Researcher: The target is a tRNA uridine 5-carboxymethylaminomethyl modification enzyme C-terminal subdomain domain-containing protein from Candidatus Acetothermia bacterium, possibly just one domain of it. The site is mostly helical, with some loop residues.

The target sequence: MRSEAEIEAKYAGYLAQQERAIKRLRRLEELAIPKDIDYTMFSSLSVEGRELLSRVRPRSFGQATRIPGVSQADLSMFAIYLRR

The starting minibinder, 93 residues long: GPGPAFFRKVSRIFSLVRREVERIVAQGPLTEEEIRRNAERAGREIAERMDVNAEIVRRALVEALRLGSPPIEVQVDLAQELVELAEARAAAQ

Predicted starting complex, target first:
Amino acid sequence: MRSEAEIEAKYAGYLAQQERAIKRLRRLEELAIPKDIDYTMFSSLSVEGRELLSRVRPRSFGQATRIPGVSQADLSMFAIYLRR
Amino acid sequence: GPGPAFFRKVSRIFSLVRREVERIVAQGPLTEEEIRRNAERAGREIAERMDVNAEIVRRALVEALRLGSPPIEVQVDLAQELVELAEARAAAQ
Repeated sequence: MRSEAEIEAKYAGYLAQQERAIKRLRRLEELAIPKDIDYTMFSSLSVEGRELLSRVRPRSFGQATRIPGVSQADLSMFAIYLRR
Repeated sequence: GPGPAFFRKVSRIFSLVRREVERIVAQGPLTEEEIRRNAERAGREIAERMDVNAEIVRRALVEALRLGSPPIEVQVDLAQELVELAEARAAAQ
């Protein structure tokens, strides 16, 4: 017979991780992008990524993630910069 | 600093992480011990294949397995840790 404490401990760890991920997702989506950001300075972005971001000029990271053609590699680099 | 090739490598690492997480979670819910064992095994395999730090990949796998999927936050965390390691090594020289 498994103890209720063992079941609760396993489930609590899972729920805590989900809550942290949800909080990070909300923070990440809400990261503001400066209005005057100069995408030509981002040599780490692909040429296509820089062009798309410059054209659309999203105001938040969440908006950037929804631009077709902006890769996950571009988004991860961009998020690192924005989390400053 | 890291350029586009570095972040393309990070994206390939994350694709491998995602594939492993999908395969593992298809077998059903995981205990913490199962998560750690799978993350250690898959982490070493991916790290050897991609020539990157195994502990960083293992941590990404643990987080993704606990969530049941690898969201973009896990990819960003993986990328951040690899960037920080590269920067720390450059500063030590």

Modeller: Every structure and binding outcome here is computed, not measured. Each variant is compared with its parent, the best design so far. The starting binder has no reliable placement on the target.

Researcher: What do the binder replacements P4G and F7W in helix 1 do, together with D77Q in helix 4?

Modeller: They are predicted to diminish binding. Neither design settles into a trustworthy pose, so contacts cannot say why. The starting design remains the parent.

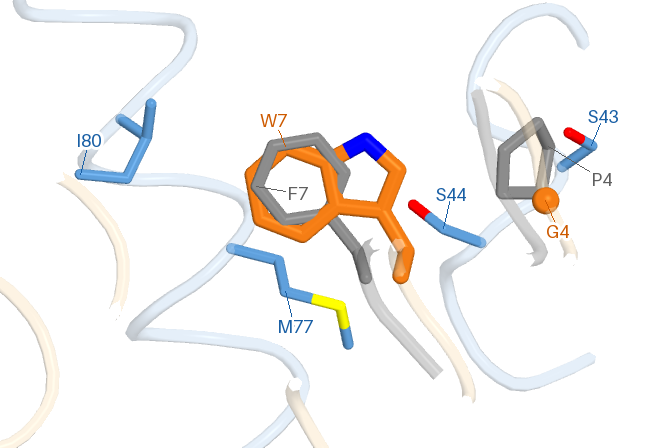
F7W and P4G near target Ser43, Ser44, Met77 and Ile80, with the old binder laid onto the new pose, old side chains gray, new ones orange and target residues blue. Each close-up shows one of several predicted models, with close polar atoms joined by dashes; some don't hold up in repeat predictions, and the text doesn't count them.

Researcher: What about S11E, in helix 1?

Modeller: Predicted binding is improved. The binder now takes a defined position, with its Glu11 against target Ala73. The longer side chain may reach a surface that serine cannot. This variant becomes the parent.

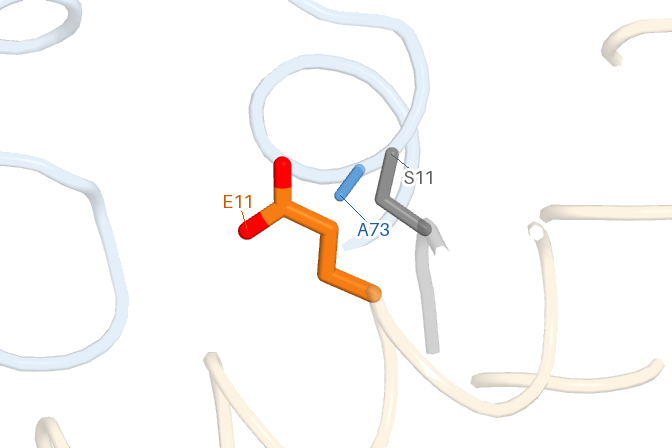
S11E beside target Ala73.

Researcher: And E34D in helix 2, with E63Q and L67F in helix 3?

Modeller: That is a much poorer predicted binder, with no dependable pose. In the parent, Glu34 has no lasting target contact, Glu63 hydrogen-bonds to target Gln17 and forms a salt bridge with target Arg24, and Leu67 rests on target Ala21. Lost charge or added bulk could be responsible, but the effects cannot be separated.

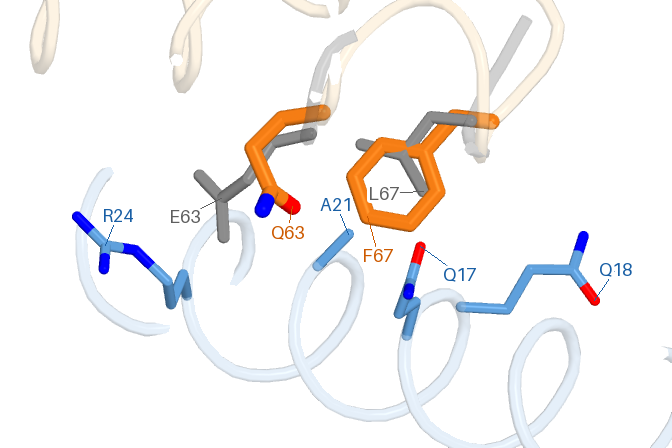
E63Q and L67F with target Gln17, Gln18, Ala21 and Arg24.

Researcher: How does P2R, in the opening loop, fare with Q80F and V83M in helix 4?

Modeller: Predicted binding is sharply reduced, and the placement becomes uncertain. The parent's Pro2 has no consistent partner, its Gln80 lies against target Ile80, and its Val83 grazes target Met77, Ile80 and Arg84. Larger side chains might crowd this face, though no single replacement can be blamed.

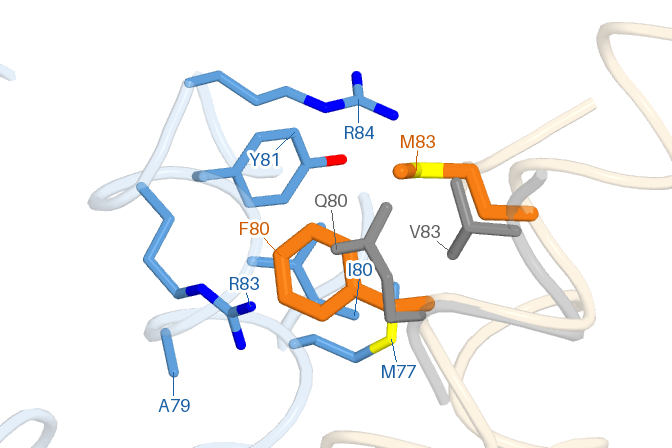
Q80F and V83M laid onto the earlier design's pose, near target Met77, Ile80, Arg83 and Arg84.

Researcher: Suppose the replacements are P2L, L67I and Q80M.

Modeller: Together they are expected to hurt greatly, and no clear pose remains. They reshape the binder side chains that meet target Ala21 and Ile80. All the new residues are hydrophobic, which suggests that nonpolar character alone does not ensure a fit.

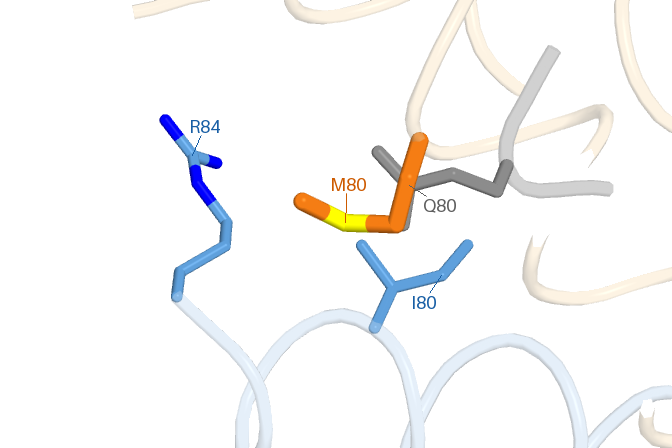
Q80M with target Ile80 and Arg84.

Researcher: What does Q80E do alone?

Modeller: It is predicted to diminish binding. Binder Gln80 leans on target Ile80, whereas the variant cannot be placed reliably. Glutamate is about the size of glutamine, so the likely cost is a charge beside a nonpolar side chain.

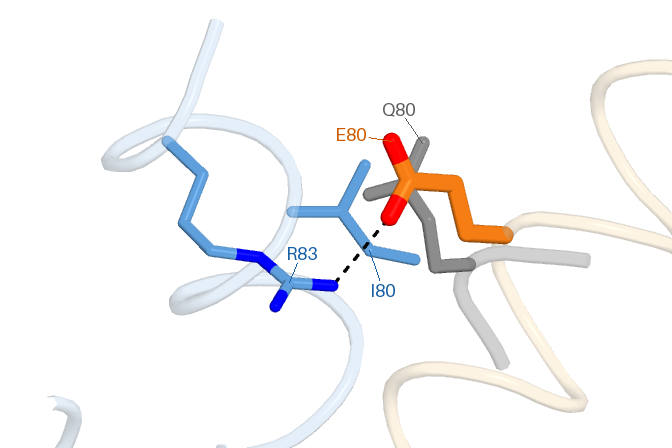
Q80E with target Ile80 and Arg83.

Researcher: How about E63L, with D77E and E87Q in helix 4?

Modeller: Predicted binding falls steeply, and the binder's position is again unresolved. The parent's Glu63 and Asp77 form salt bridges with target Arg24, and its Glu87 with target Arg84. Removing or shifting those negative charges plausibly spoils the pairing. The parent still carries only S11E.

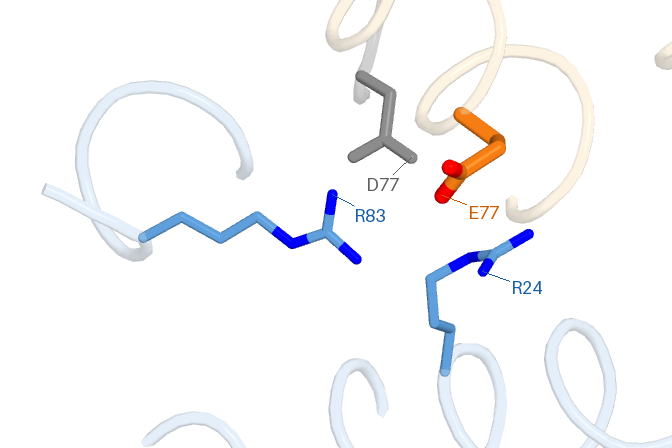
D77E with target Arg24 and Arg83.

Researcher: What happens with G1S at the N-terminus, plus E73F and V83L in helix 4?

Modeller: This is a far better predicted binder. Binder Glu73 lies only against target Arg24, while Phe73 covers target Ala21, Arg24 and Leu25. An aromatic ring suits those nonpolar side chains and the hydrocarbon stem of arginine. Binder position 1 still has no steady partner, and Leu83 only brushes target Met77 and Ile80.

Elsewhere, binder Ile72 now meets target Leu28, while target Gln72 gains packing from binder Phe14 and a hydrogen bond from binder Gln75. The contacts point toward Phe73, but no variant isolates it. All three replacements pass into the new parent.

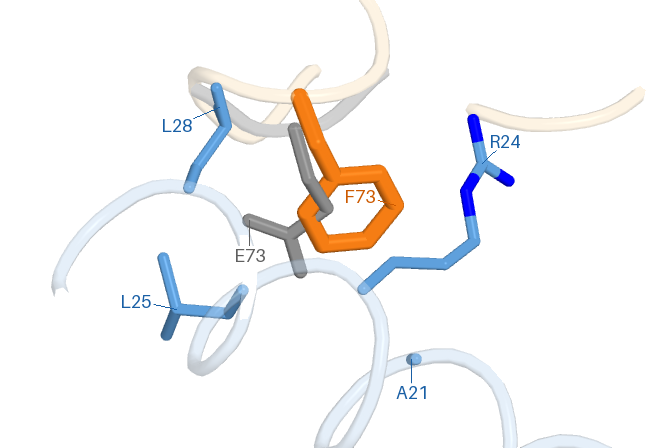
E73F with target Ala21, Arg24, Leu25 and Leu28.

Researcher: And Q80E on this parent?

Modeller: It is expected to hurt a great deal. Binder Glu80 keeps the contact with target Ile80 and even adds a salt bridge to target Arg83, but other contacts shift. Binder Phe6 loses target Met77, binder Phe7 trades target Ser46 and Asp74 for Ser44 and Met77, and binder Ile72 picks up target Leu75. The bridge may not repay the cost of a charge near Ile80, or of that rearrangement.

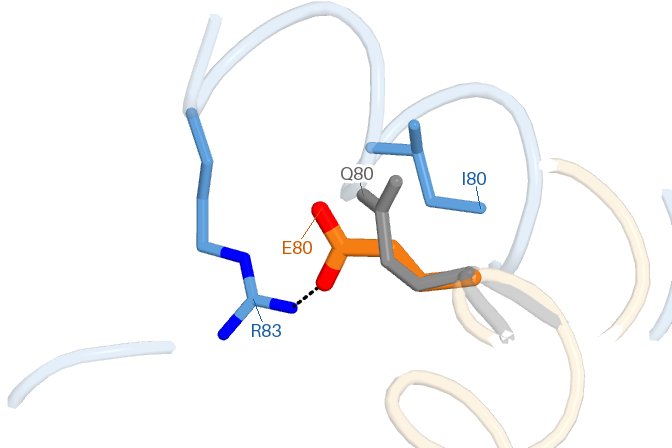
Q80E beside target Ile80 and Arg83.

Researcher: What is the effect of D77W?

Modeller: Predicted binding is greatly reduced. Binder Asp77 pairs with both Arg24 and Arg83 of the target, and with tryptophan no credible pose emerges. A large neutral ring cannot make those salt bridges and may not fit the space.

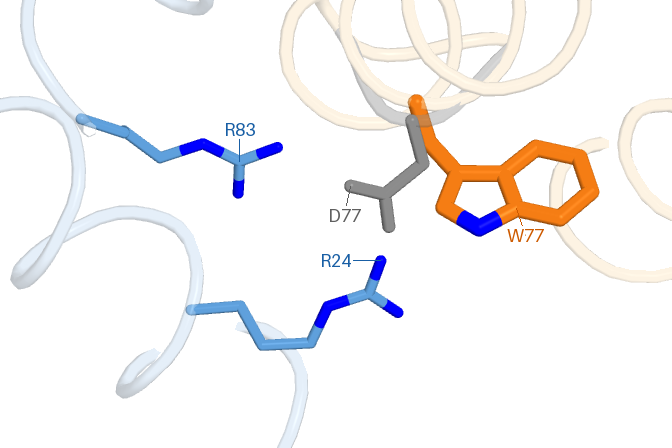
D77W laid onto the earlier design's pose, with target Arg24 and Arg83.

Researcher: And P29E, in a binder loop?

Modeller: Predicted binding is essentially unchanged. Neither proline nor glutamate engages the target steadily there. A hydrogen bond appears from the backbone of binder Arg66 to target Gln17, without evident benefit, and the replacement is not kept.

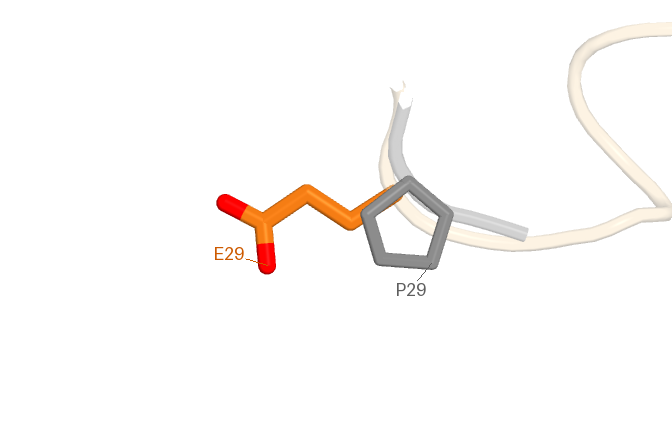
P29E, with no target residue close enough to be drawn.

Researcher: Back in helix 1, what does F7N do?

Modeller: It is predicted to boost binding. Binder Phe7 sits against target Leu45, Ser46, Ala73 and Asp74, whereas Asn7 hydrogen-bonds to target Asp74 and the backbone of target Ser44. A small amide seems to suit this largely polar spot. Binder Pro2 also gains a backbone hydrogen bond to target Ser43 and contact with Ser44, and binder Val10 reaches target Ala73. F7N joins the parent.

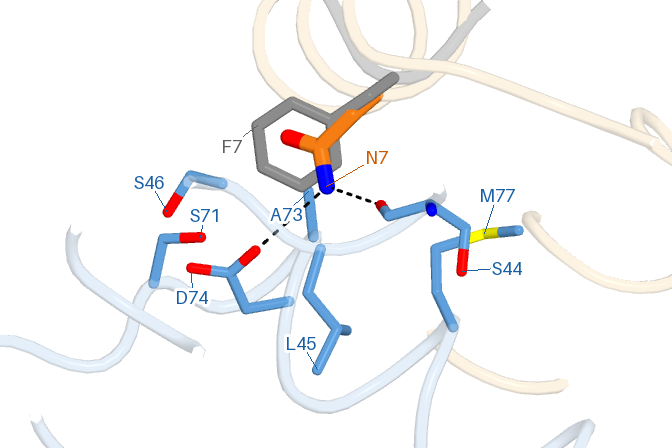
F7N with target Ser44, Leu45, Ser46, Ala73 and Asp74.

Researcher: What about N7Y at the same position?

Modeller: That is a poorer predicted binder. Tyr7 touches target Ser46, Ala73 and Asp74 and hydrogen-bonds to Ser71 and Asp74. However, the bond to the target's Ser44 backbone goes, as do the contacts just gained by binder Pro2 and Val10. A ring here, as with phenylalanine, may hold the neighbouring binder residues off the target. Asn7 stays.

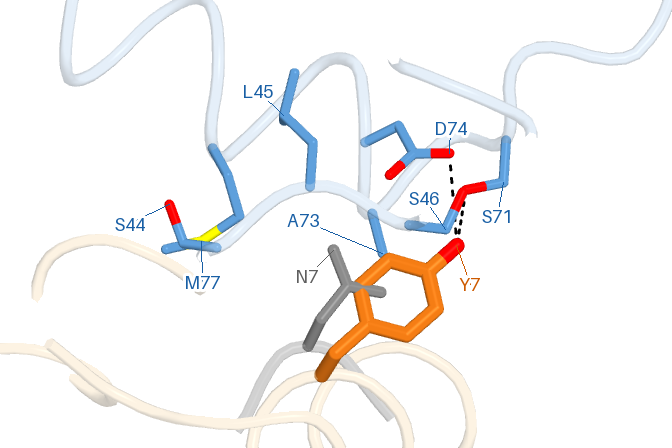
N7Y with target Ser44, Ser46, Ser71, Ala73 and Asp74.

Researcher: How does L67N fare in helix 3?

Modeller: It is predicted to diminish binding severely. Binder Leu67 covers target Ala21, while Asn67 only skims target Gln17, Gln18 and Ala21. A polar amide is probably a poor partner for alanine's methyl group. Farther away, binder Pro2 loses target Ser43 and Ser44, and binder Asn7 loses its bond to target Asp74.

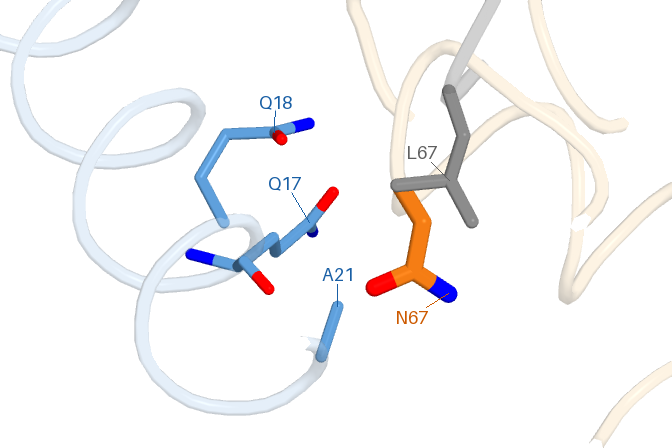
L67N with target Gln17, Gln18 and Ala21.

Researcher: And E63D?

Modeller: Predicted binding is much reduced. The salt bridge from binder Glu63 to target Arg24 gives way to a glancing contact. Aspartate keeps the charge but is one carbon shorter, so reach appears to matter. The same Pro2 and Asn7 contacts vanish as with L67N.

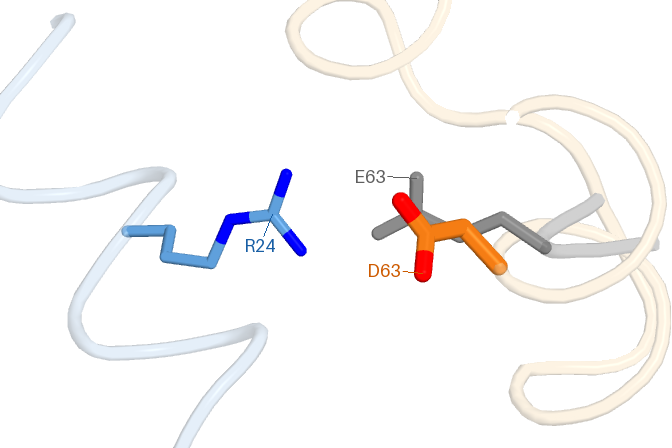
E63D beside target Arg24.

Researcher: What comes of F14I in helix 1, with R66L and L67Q in helix 3?

Modeller: The combination is expected to hurt badly. Binder Ile14 keeps phenylalanine's contacts with target Gln72 and Ala73 but misses Ser76. Leu66 gives up the packing and backbone hydrogen bond to target Gln17, and Gln67 leaves target Ala21, merely grazing Gln17 and Gln18.

Binder Glu11 gains a hydrogen bond to the target's Gln72 backbone, and binder Pro70 meets target Leu25. Yet binder Glu63 loses its bridge to target Arg24, and binder Phe73 loses target Ala21 and Leu25. Each replacement's share is unknown, and none is kept.

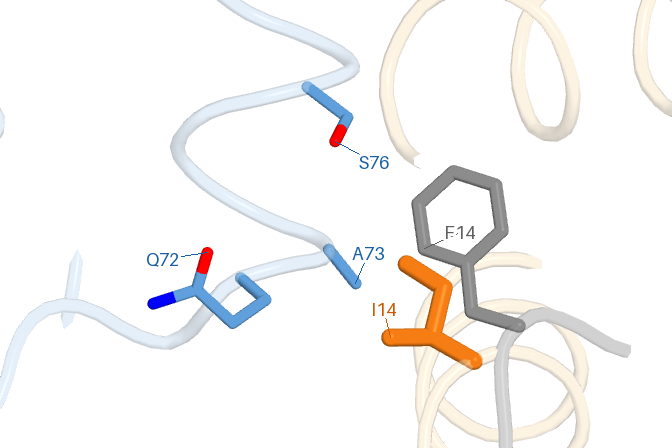
F14I with target Gln72, Ala73 and Ser76.

Researcher: Which design is best overall?

Modeller: The one carrying G1S, F7N, S11E, E73F and V83L. It is a far better predicted binder than the start, with a confidently modelled interface.

Its sequence: SPGPAFNRKVERIFSLVRREVERIVAQGPLTEEEIRRNAERAGREIAERMDVNAEIVRRALVEALRLGSPPIFVQVDLAQELLELAEARAAAQ

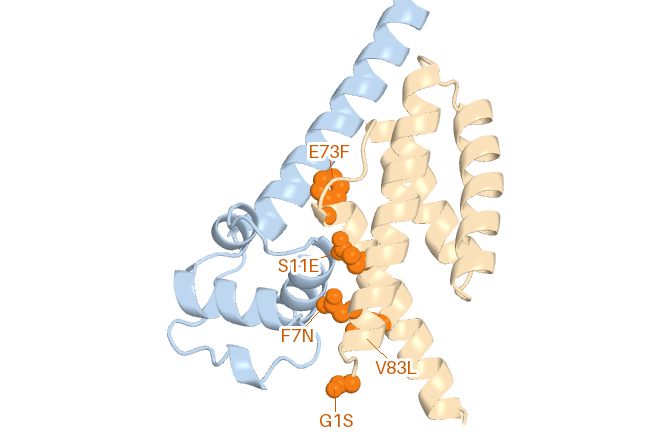
The whole final complex, with the target pale blue, the binder pale orange and side chains that differ from the start as orange spheres.

Researcher: So what does this target want from a binder?

Modeller: On binder helix 1, the predictions favor a small hydrogen-bonding Asn7 for target Ser44 and Asp74, and Glu11 against target Ala73, flanked by binder Val10 and Phe14. On helix 3, they favor a long acidic Glu63 for target Arg24 and a nonpolar Leu67 over target Ala21.

On helix 4, they favor acidic Asp77 for target Arg24 and Arg83, and neutral Gln80 against target Ile80. Aromatic Phe73 over target Ala21 and Leu25, and nonpolar Leu83 against target Met77 and Ile80, belong to the favored design, though they are supported only as part of a group.

The predictions argue against a ring at binder position 7, a shorter acid at 63, a polar side chain at 67, a bulky neutral one at 77 and a negative charge at 80, even when that charge makes a new salt bridge.